Side-chain requirements of a minibinder against urease subunit beta

The target was urease subunit beta from the Terrabacteria group, possibly represented here by a single domain.

Target sequence: MGHPVRPGEVIVASGPVRSNAGRDTVTVTVENTSDHVVYVTSHYHFMEVNRRLRFDRGAAYGRRLDIPPGSGVRWMPGEVREVSLMELGGGRRVFGFQGLVDGPLSPEAKARALDRARRRGFLDTEAL

Starting minibinder sequence: MGEIEVTVIMEENYDPEIGQQHVIEVSARTEHGEVSVYGAPRDDPARLLRDLARDLAELVRELQ

Predicted structure:
């Protein structure tokens, strides 16, 4: 049974950690527009995170937080934070999360996923 | 054929609207490359793991 993550707490995997130097990353600025703390773990498909987080979801498609496995980032209500995102590796297949993709990542799937996100009220800077 | 390294990462994510989610990555790495499948089940994590295992087996075959 897992424990809820406390505000400000970082859960870090033990053991040697190697940097992701040389990987392609993008930076997005994320605003938590909700009245709740939102926590996102390192391997979450970032484009699909909580609909109340406002950021460039197109830039986040097929990416995750560039932080160590097992860790995460929290946003307090109203907080604006800049995060670095890295590409999901391997075959780049994504299932579940918010159900915006459920399959392989592709330019065609990206367009459909962004349209679904917009229709379902996922906040995006491109929808201003 | 050399060794195939299979890695499973499981993280717990909490979302105030949908509750707890298990975020899962299953990957396979060989000397020739890596494939990965990422999932966060909305309902039953056991069902997702079965589907991911099937997809991973297919991807690993493609590395052969």
């Amino acid at each position: 049974m897992g424990h809820p993550v406390r505000p400000g707490e970082v859960i870090v995997a033990s053991g040697p950690v190697r940097s992701n130097a040389g990987r392609d990353t993008v930076t997005v600025t994320v605003e938590n527009t909700s009245d709740h703390v939102v926590y996102v773990t390192s391997h979450y498909h970032f484009m699909e995170v909580n609909r109340r987080l406002r950021f460039d979801r197109g830039a986040a498609y097929g990416r995750r937080l560039d932080i160590p496995p097992g860790s995460g980032v929290r946003w307090m209500p109203g907080e604006v934070r800049e995060v670095s995102l890295m590409e999901l590796g391997g075959g780049r297949r994504v299932f579940g999360f918010q159900g915006l993709v459920d399959g392989p990542l592709s330019p065609e799937a990206k367009a459909r996923a962004l349209d679904r996100a917009r229709r379902r009220g996922f906040l995006d800077t491109e929808a201003l | 054929m050399g060794e195939i390294e299979v890695t499973v990462i499981m993280e717990e994510n909490y979302d105030p609207e949908i509750g707890q989610q298990h975020v899962i990555e299953v990957s396979a790495r060989t000397e020739h490359g890596e494939v990965s499948v990422y999932g966060a089940p909305r309902d039953d994590p056991a069902r997702l793991l079965r589907d991911l295992a099937r997809d991973l087996a297919e991807l690993v075959r493609e590395l052969q």

All structures and binding effects described here were predicted by computation, and none was measured.

The first candidate carried the binder mutation E25->K, and its predicted affinity was severely compromised relative to the starting design, which served as the parent. E25, on the binder's second strand, had hydrogen-bonded to target H43 and rested against it. With lysine, no reliable complex could be modelled. A carboxylate can accept a hydrogen bond from histidine whereas a charged amine cannot, which probably accounts for the loss.

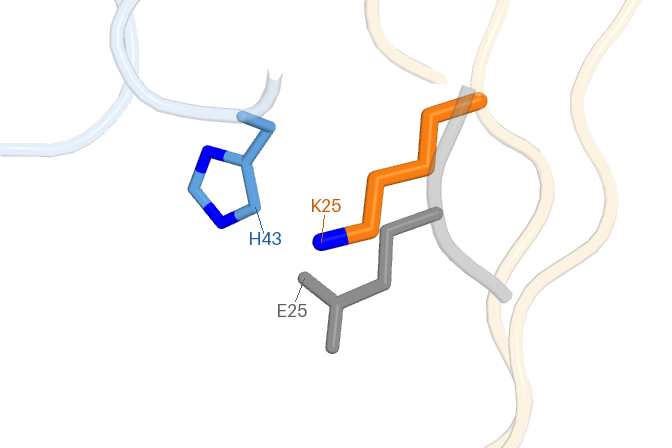
E25->K beside target H43, with the variant laid onto the parent's pose and the old side chain in gray, the new one in orange and target residues in blue. Only one of the repeated predictions is pictured each time, with dashes for its possible hydrogen bonds; the discussion ignores those that don't recur across predictions.

With M10->E/E12->R introduced into the first strand, the predicted affinity held steady, and the parent was kept. Binder position 10 had no lasting target contact with either residue, while position 12 only grazed target Y39 and T41 as glutamate or arginine. Such marginal involvement may explain why even a charge reversal was tolerated.

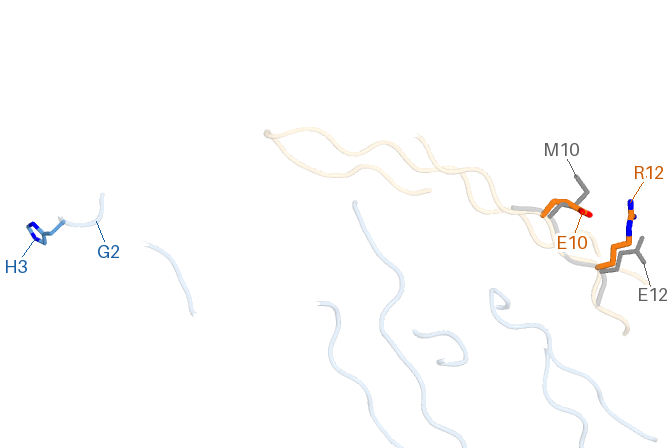
M10->E/E12->R, shown with target G2 and H3.

Under L48->K, computed affinity was about the same, and the mutation was set aside. This residue of the binder's helix lay at the fringe of target F95 before and after the change, so the leucine apparently had little hydrophobic contact to lose.

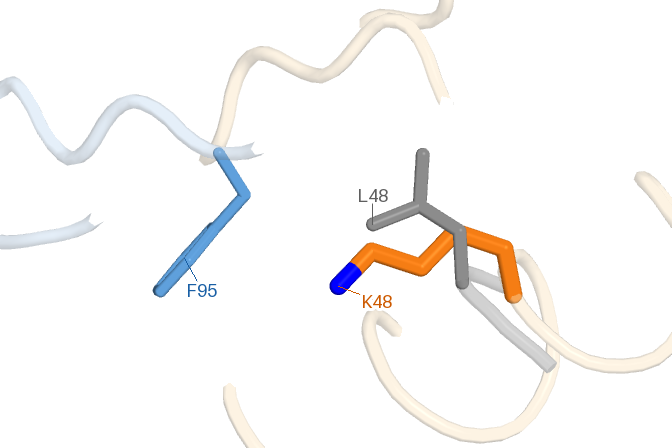
L48->K, shown with target F95.

Introducing E11->K lowered predicted binding. From the first strand, binder E11 had hydrogen-bonded to the side chains of target T41 and H43 and to the backbone of S42, H43 and G70, fitting closely among these residues. The lysine variant had no dependable bound structure and was rejected. The site seems to offer hydrogen-bond donors, which would suit a carboxylate and leave an amine without partners.

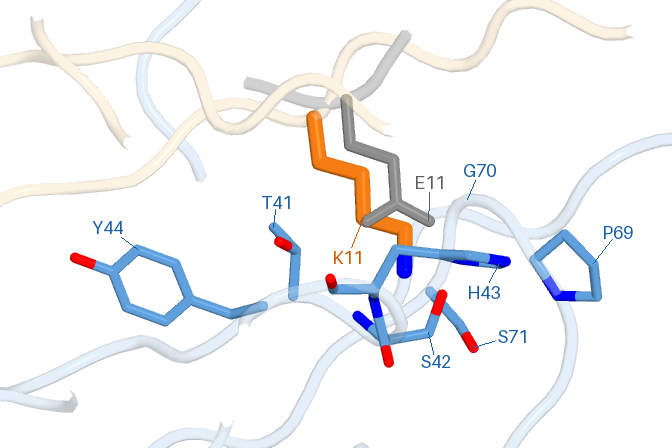
E11->K laid onto the parent's pose, with target residues including T41, S42, H43 and G70.

For E34->Q, the predicted affinity was essentially unaltered, and the parent remained. Both the acid and the amide, on the binder's third strand, merely brushed target G90, suggesting that the charge there mattered little.

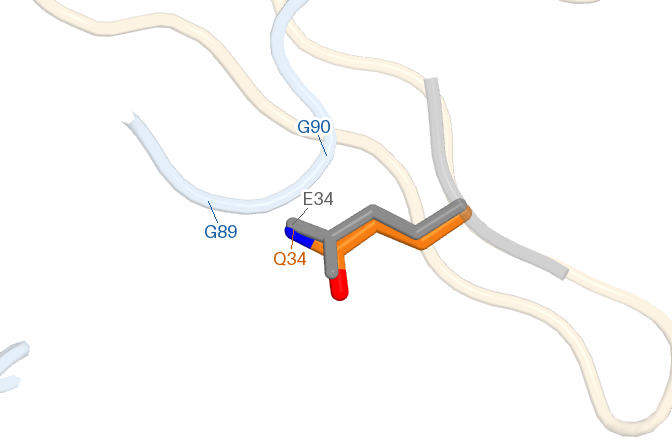
E34->Q, shown with target G89 and G90.

With E12->L/V23->H introduced, the modelled affinity fell, and the pair was dropped. Binder E12 had been peripheral to target Y39 and T41, but V23, on the second strand, had nestled against target H43, Y44 and F97. The variant could not be placed on the target with confidence. A larger, polar histidine in that aromatic cluster is the likelier cause, especially as position 12 had tolerated arginine, although the mutations were not separated.

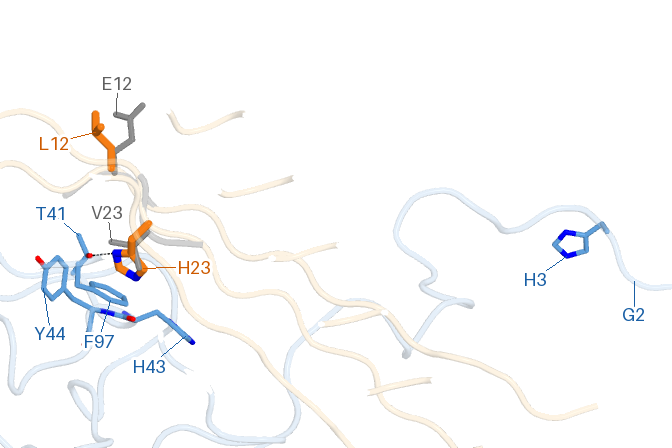
E12->L/V23->H, shown with target residues including T41, H43, Y44 and F97.

Under E11->R/D15->S, predicted affinity went down, and the parent was retained. The candidate removed the binder carboxylate held by target T41, S42, H43 and G70, along with the loop aspartate that had hydrogen-bonded to target N50. No trustworthy pose emerged. Arginine, like lysine, presumably could not satisfy the donors around position 11, but either mutation could have contributed.

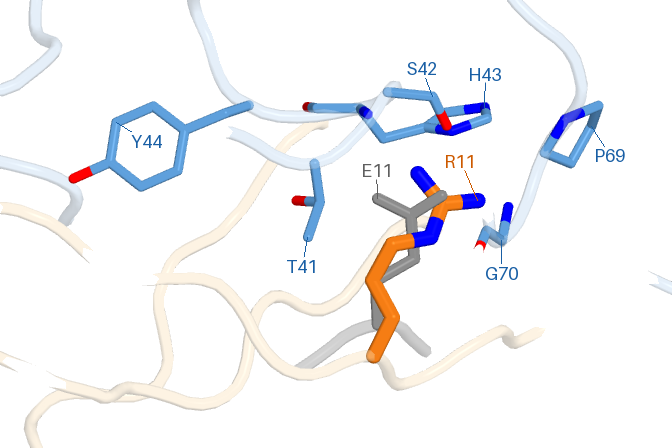
E11->R laid onto the parent's pose, with target residues including T41, S42, H43 and G70.

Introducing V23->Y/Y38->E sharply lowered predicted binding, and neither mutation was kept. Binder Y38, on the third strand, had lain against target H43 and L88 and hydrogen-bonded to the backbone of G89, while its own backbone paired with target R93 and F95. The variant yielded no credible complex. Glutamate would put a charge where an aromatic ring had been, and tyrosine at binder position 23 might crowd target H43, Y44 and F97. Their separate effects remained unknown.

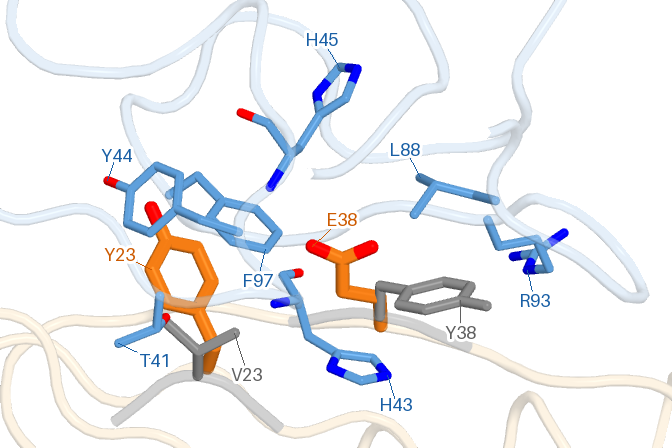
V23->Y/Y38->E laid onto the parent's pose, with target residues including H43, Y44, L88 and F97.

For E11->D, the predicted affinity was compromised, and the glutamate stayed. Aspartate preserved the negative charge, yet its binding mode could not be modelled reliably. Being shorter by a methylene group, it probably could not span the distance to target T41, S42, H43 and G70 as glutamate had. Reach thus appeared to matter as well as charge.

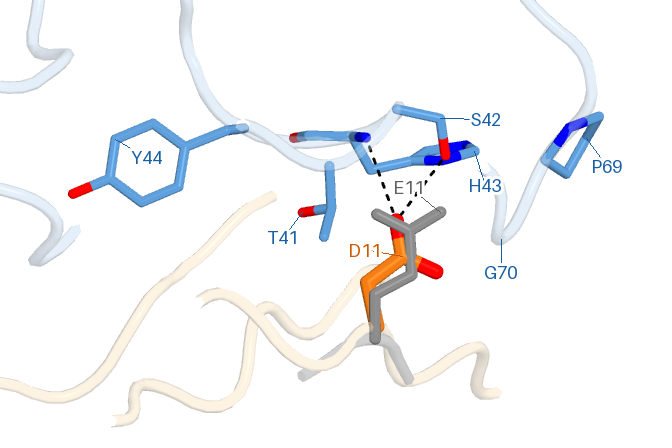
E11->D, shown with target residues including T41, S42, H43 and G70.

With Y14->M introduced, the computed affinity held roughly steady, and the parent was unchanged. At the end of the binder's first strand, tyrosine and methionine alike only skimmed target Y39, so the aromatic ring seemed dispensable.

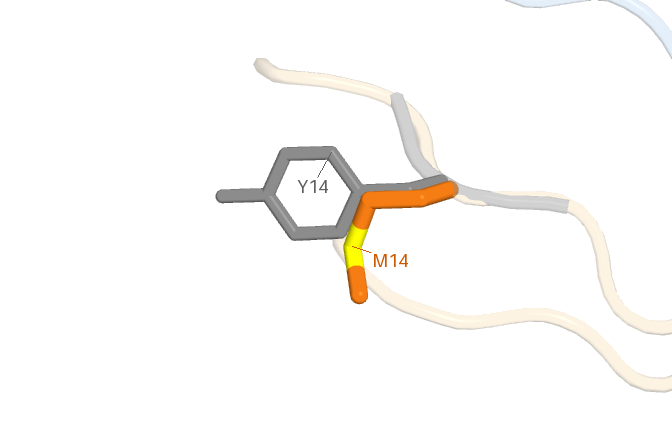
Y14->M, with no target residue close enough to be drawn.

Under D51->F/D55->N, predicted affinity went up, and this candidate became the parent. In the binder's helix, D51 had made no stable contact, whereas F51 settled against target F95. Binder D55 had formed a salt bridge with target R93, which N55 gave up for a faint contact with F95, but binder E58 and E62 now paired with that arginine. The pair plausibly helped by covering an exposed aromatic ring while other acids compensated the charge, though neither mutation can be credited alone.

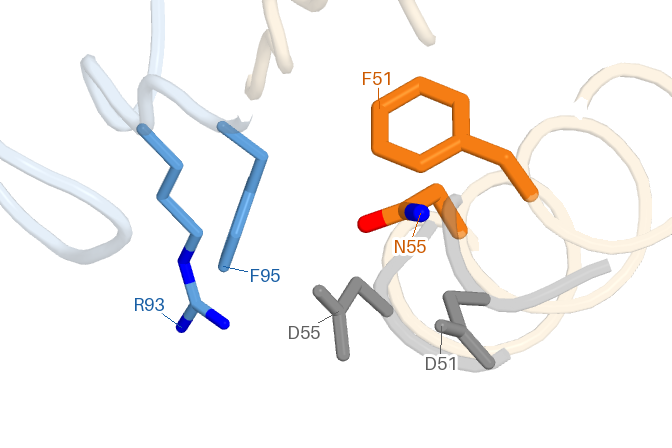
D51->F/D55->N, shown with target R93 and F95.

Introducing Y14->D raised predicted binding, and the mutation was carried forward. The aspartate had no persistent target contact, not even the tyrosine's glancing one with Y39. Neighbouring binder N13, however, gained a hydrogen bond to the side chain of target T41. Since methionine had been neutral in the earlier parent, simply removing the ring seems an insufficient explanation, and aspartate may instead have helped position the end of the strand.

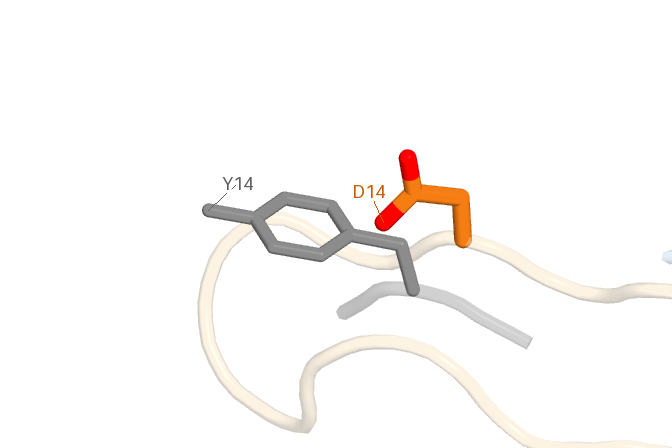
Y14->D, with no target residue near enough to be shown.

For E3->L/I9->M, the predicted affinity was about unaltered, and the pair was not adopted. Binder position 3, in a loop, stayed clear of the target. On the first strand, I9 had rested on target H43 and P69, while M9 kept only H43, and binder E11 lost its packing against target S42. Meanwhile, binder S36 made a backbone hydrogen bond with target G91, and binder L52 and N55 closed onto target F95. These gains and losses may have cancelled.

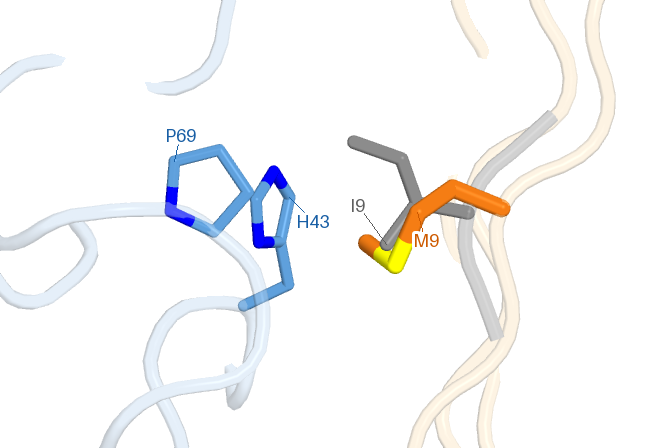
I9->M, shown with target H43 and P69.

With E11->D introduced again, now into the current parent, the predicted affinity fell, and the mutation was again discarded. This time a complex could be modelled. Binder D11 still hydrogen-bonded to target T41 but lost the glutamate's contacts with S42, H43 and G70. Binder N13 also lost its bond to the T41 side chain, and new packing of binder V23 against T41 evidently did not compensate. This supported the inference that aspartate was too short.

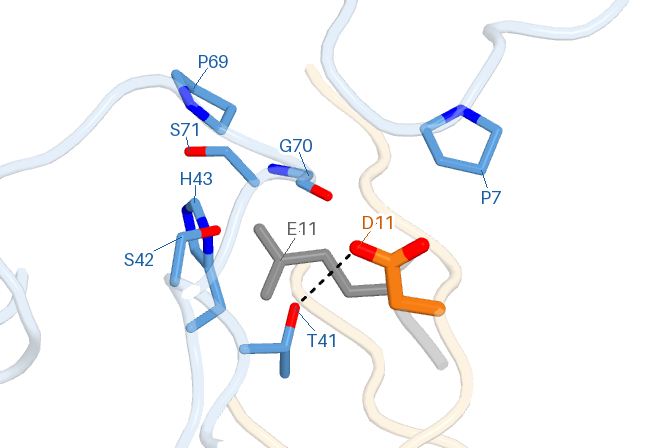
E11->D, shown with target residues including T41, S42, H43, P69 and G70.

Under N55->Q, modelled affinity held about steady, and asparagine was retained. In this parent, N55 of the helix had no consistent target contact, and the longer amide only just reached target R93. A backbone hydrogen bond appeared between binder S36 and target R92, without evident benefit.

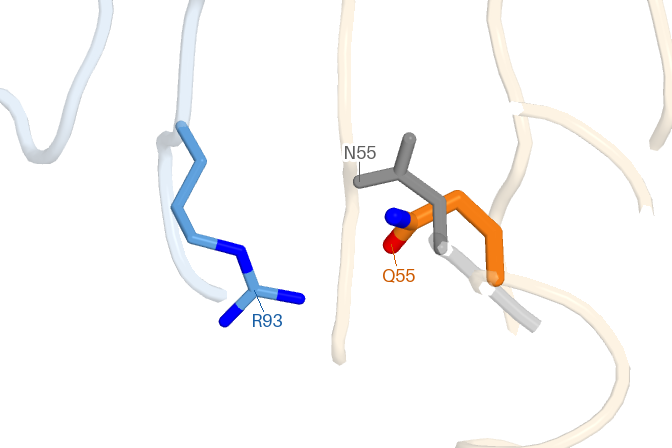
N55->Q, shown with target R93.

Introducing D15->S on its own greatly lowered predicted binding, and the parent was kept. Binder D15, in the loop after the first strand, had hydrogen-bonded to target N50 and lain against it. The serine variant had no convincing pose. Shorter and uncharged, serine probably could not replace that interaction, so this mutation may also have contributed when it accompanied E11->R.

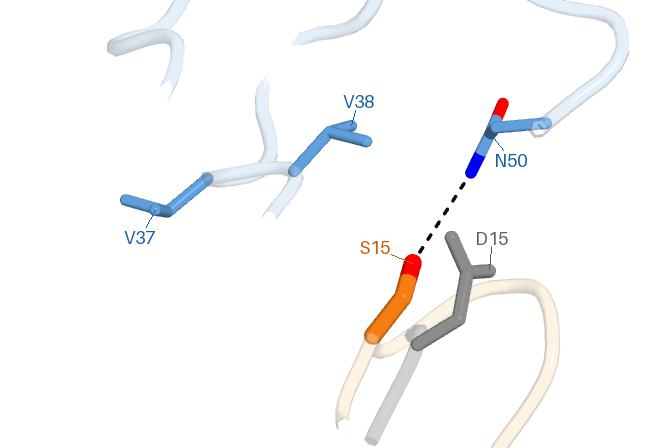
D15->S, shown with target V37, V38 and N50.

For S36->R/E58->D, the predicted affinity was compromised, and the candidate was rejected. On the third strand, binder R36 preserved the serine's backbone pairing with target R93 and leaned on target G89 and G90, but brought its positive charge close to target R23. Binder I9 lost contact with target P69, and binder N13 lost its bond to the side chain of target T41. Helix position 58 had no lasting contact in either this parent or the variant. Repulsion between the arginines is therefore a plausible cause, though it was not isolated.

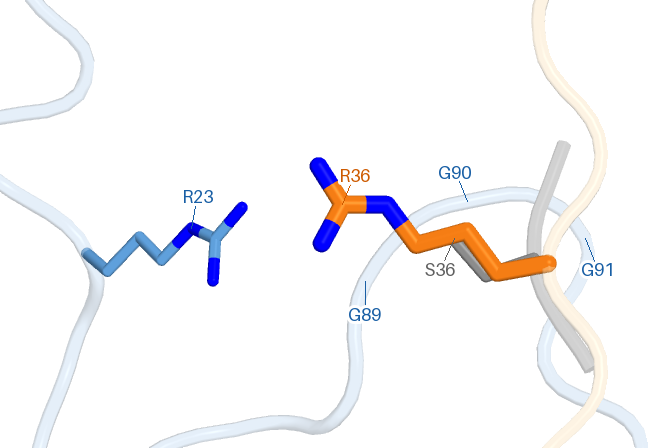
S36->R, shown with target R23, G89, G90 and G91.

With D43->G introduced, the predicted affinity rose, and this design became the parent. Neither residue engaged the target from this binder loop, which precedes the helix. Further along, binder N55 came to rest on target F95 and binder L59 on target R93. Glycine's conformational freedom may have let the helix sit closer, an indirect effect that the contacts could not establish.

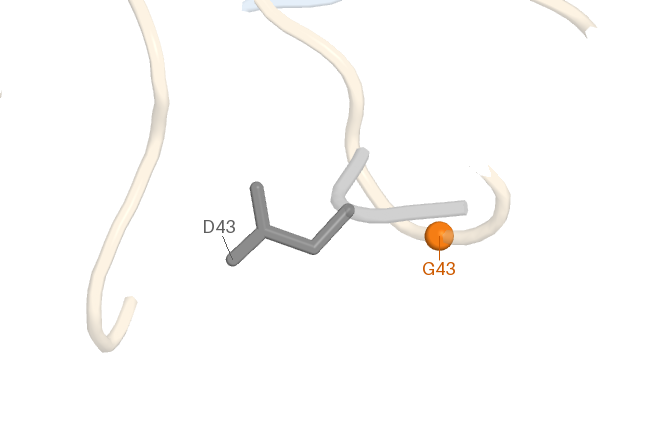
D43->G, with the old binder laid onto the new pose and no target residue close enough to be drawn.

Under P41->V/L56->V, predicted affinity went up substantially, and both mutations were carried forward. Neither binder position, 41 on the third strand or 56 in the helix, made stable target contact before or after. Binder S36 gained a backbone hydrogen bond with target R92, and binder L52 packed against target F95 while binder V37 left it. Valine favours strands more than proline does, and a smaller side chain at 56 could alter how the helix packs within the binder. The contacts did not explain so large a gain, however, or show which mutation produced it.

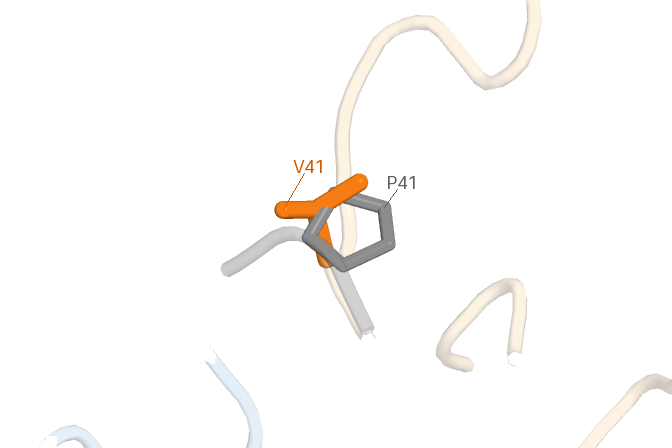
P41->V, with no target residue within drawing range.

This last candidate was the best overall. It combined Y14->D/P41->V/D43->G/D51->F/D55->N/L56->V, had a confidently modelled interface, and was predicted to bind far better than the starting design.

Final minibinder sequence: MGEIEVTVIMEENDDPEIGQQHVIEVSARTEHGEVSVYGAVRGDPARLLRFLARNVAELVRELQ

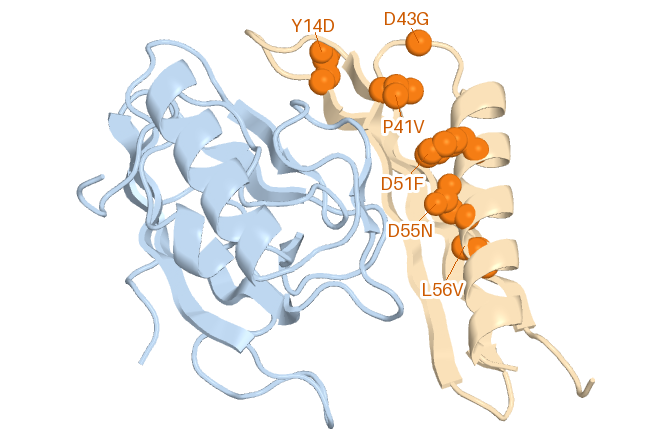
The whole final complex, with the target in pale blue, the binder in pale orange and side chains that differ from the start as orange spheres.

Taken together, the predictions favoured precisely placed acids on the binder: a glutamate at 11 to reach target T41, S42, H43 and G70, another at 25 for target H43, and an aspartate at 15 for target N50. Binder N13 and Q21 added hydrogen bonds to target T41 and Y44, and binder E17 paired with target R51, although these positions were never varied. A compact hydrophobic residue at binder position 23 and an aromatic one at 38 appeared to suit the surface formed by target H43, Y44, L88 and F97, on evidence from paired mutations only.

The predictions also favoured a third strand whose backbone, at binder S36, Y38 and A40, paired with the target between R92 and F97. Beside it, the best design covered target F95 with binder F51, L52 and N55, and met target R93 with a hydrogen bond from N55, a salt bridge from E58 and packing from L59. Changes outside direct contact, at binder positions 14 and 43 and the 41/56 pair, were also favoured, perhaps through the binder's own shape. The changes to avoid, on these predictions, were a positive charge at 11 or 25, a shorter side chain at 11 or 15 and, less certainly, bulk at 23, an acid at 38 or an arginine at 36 close to target R23.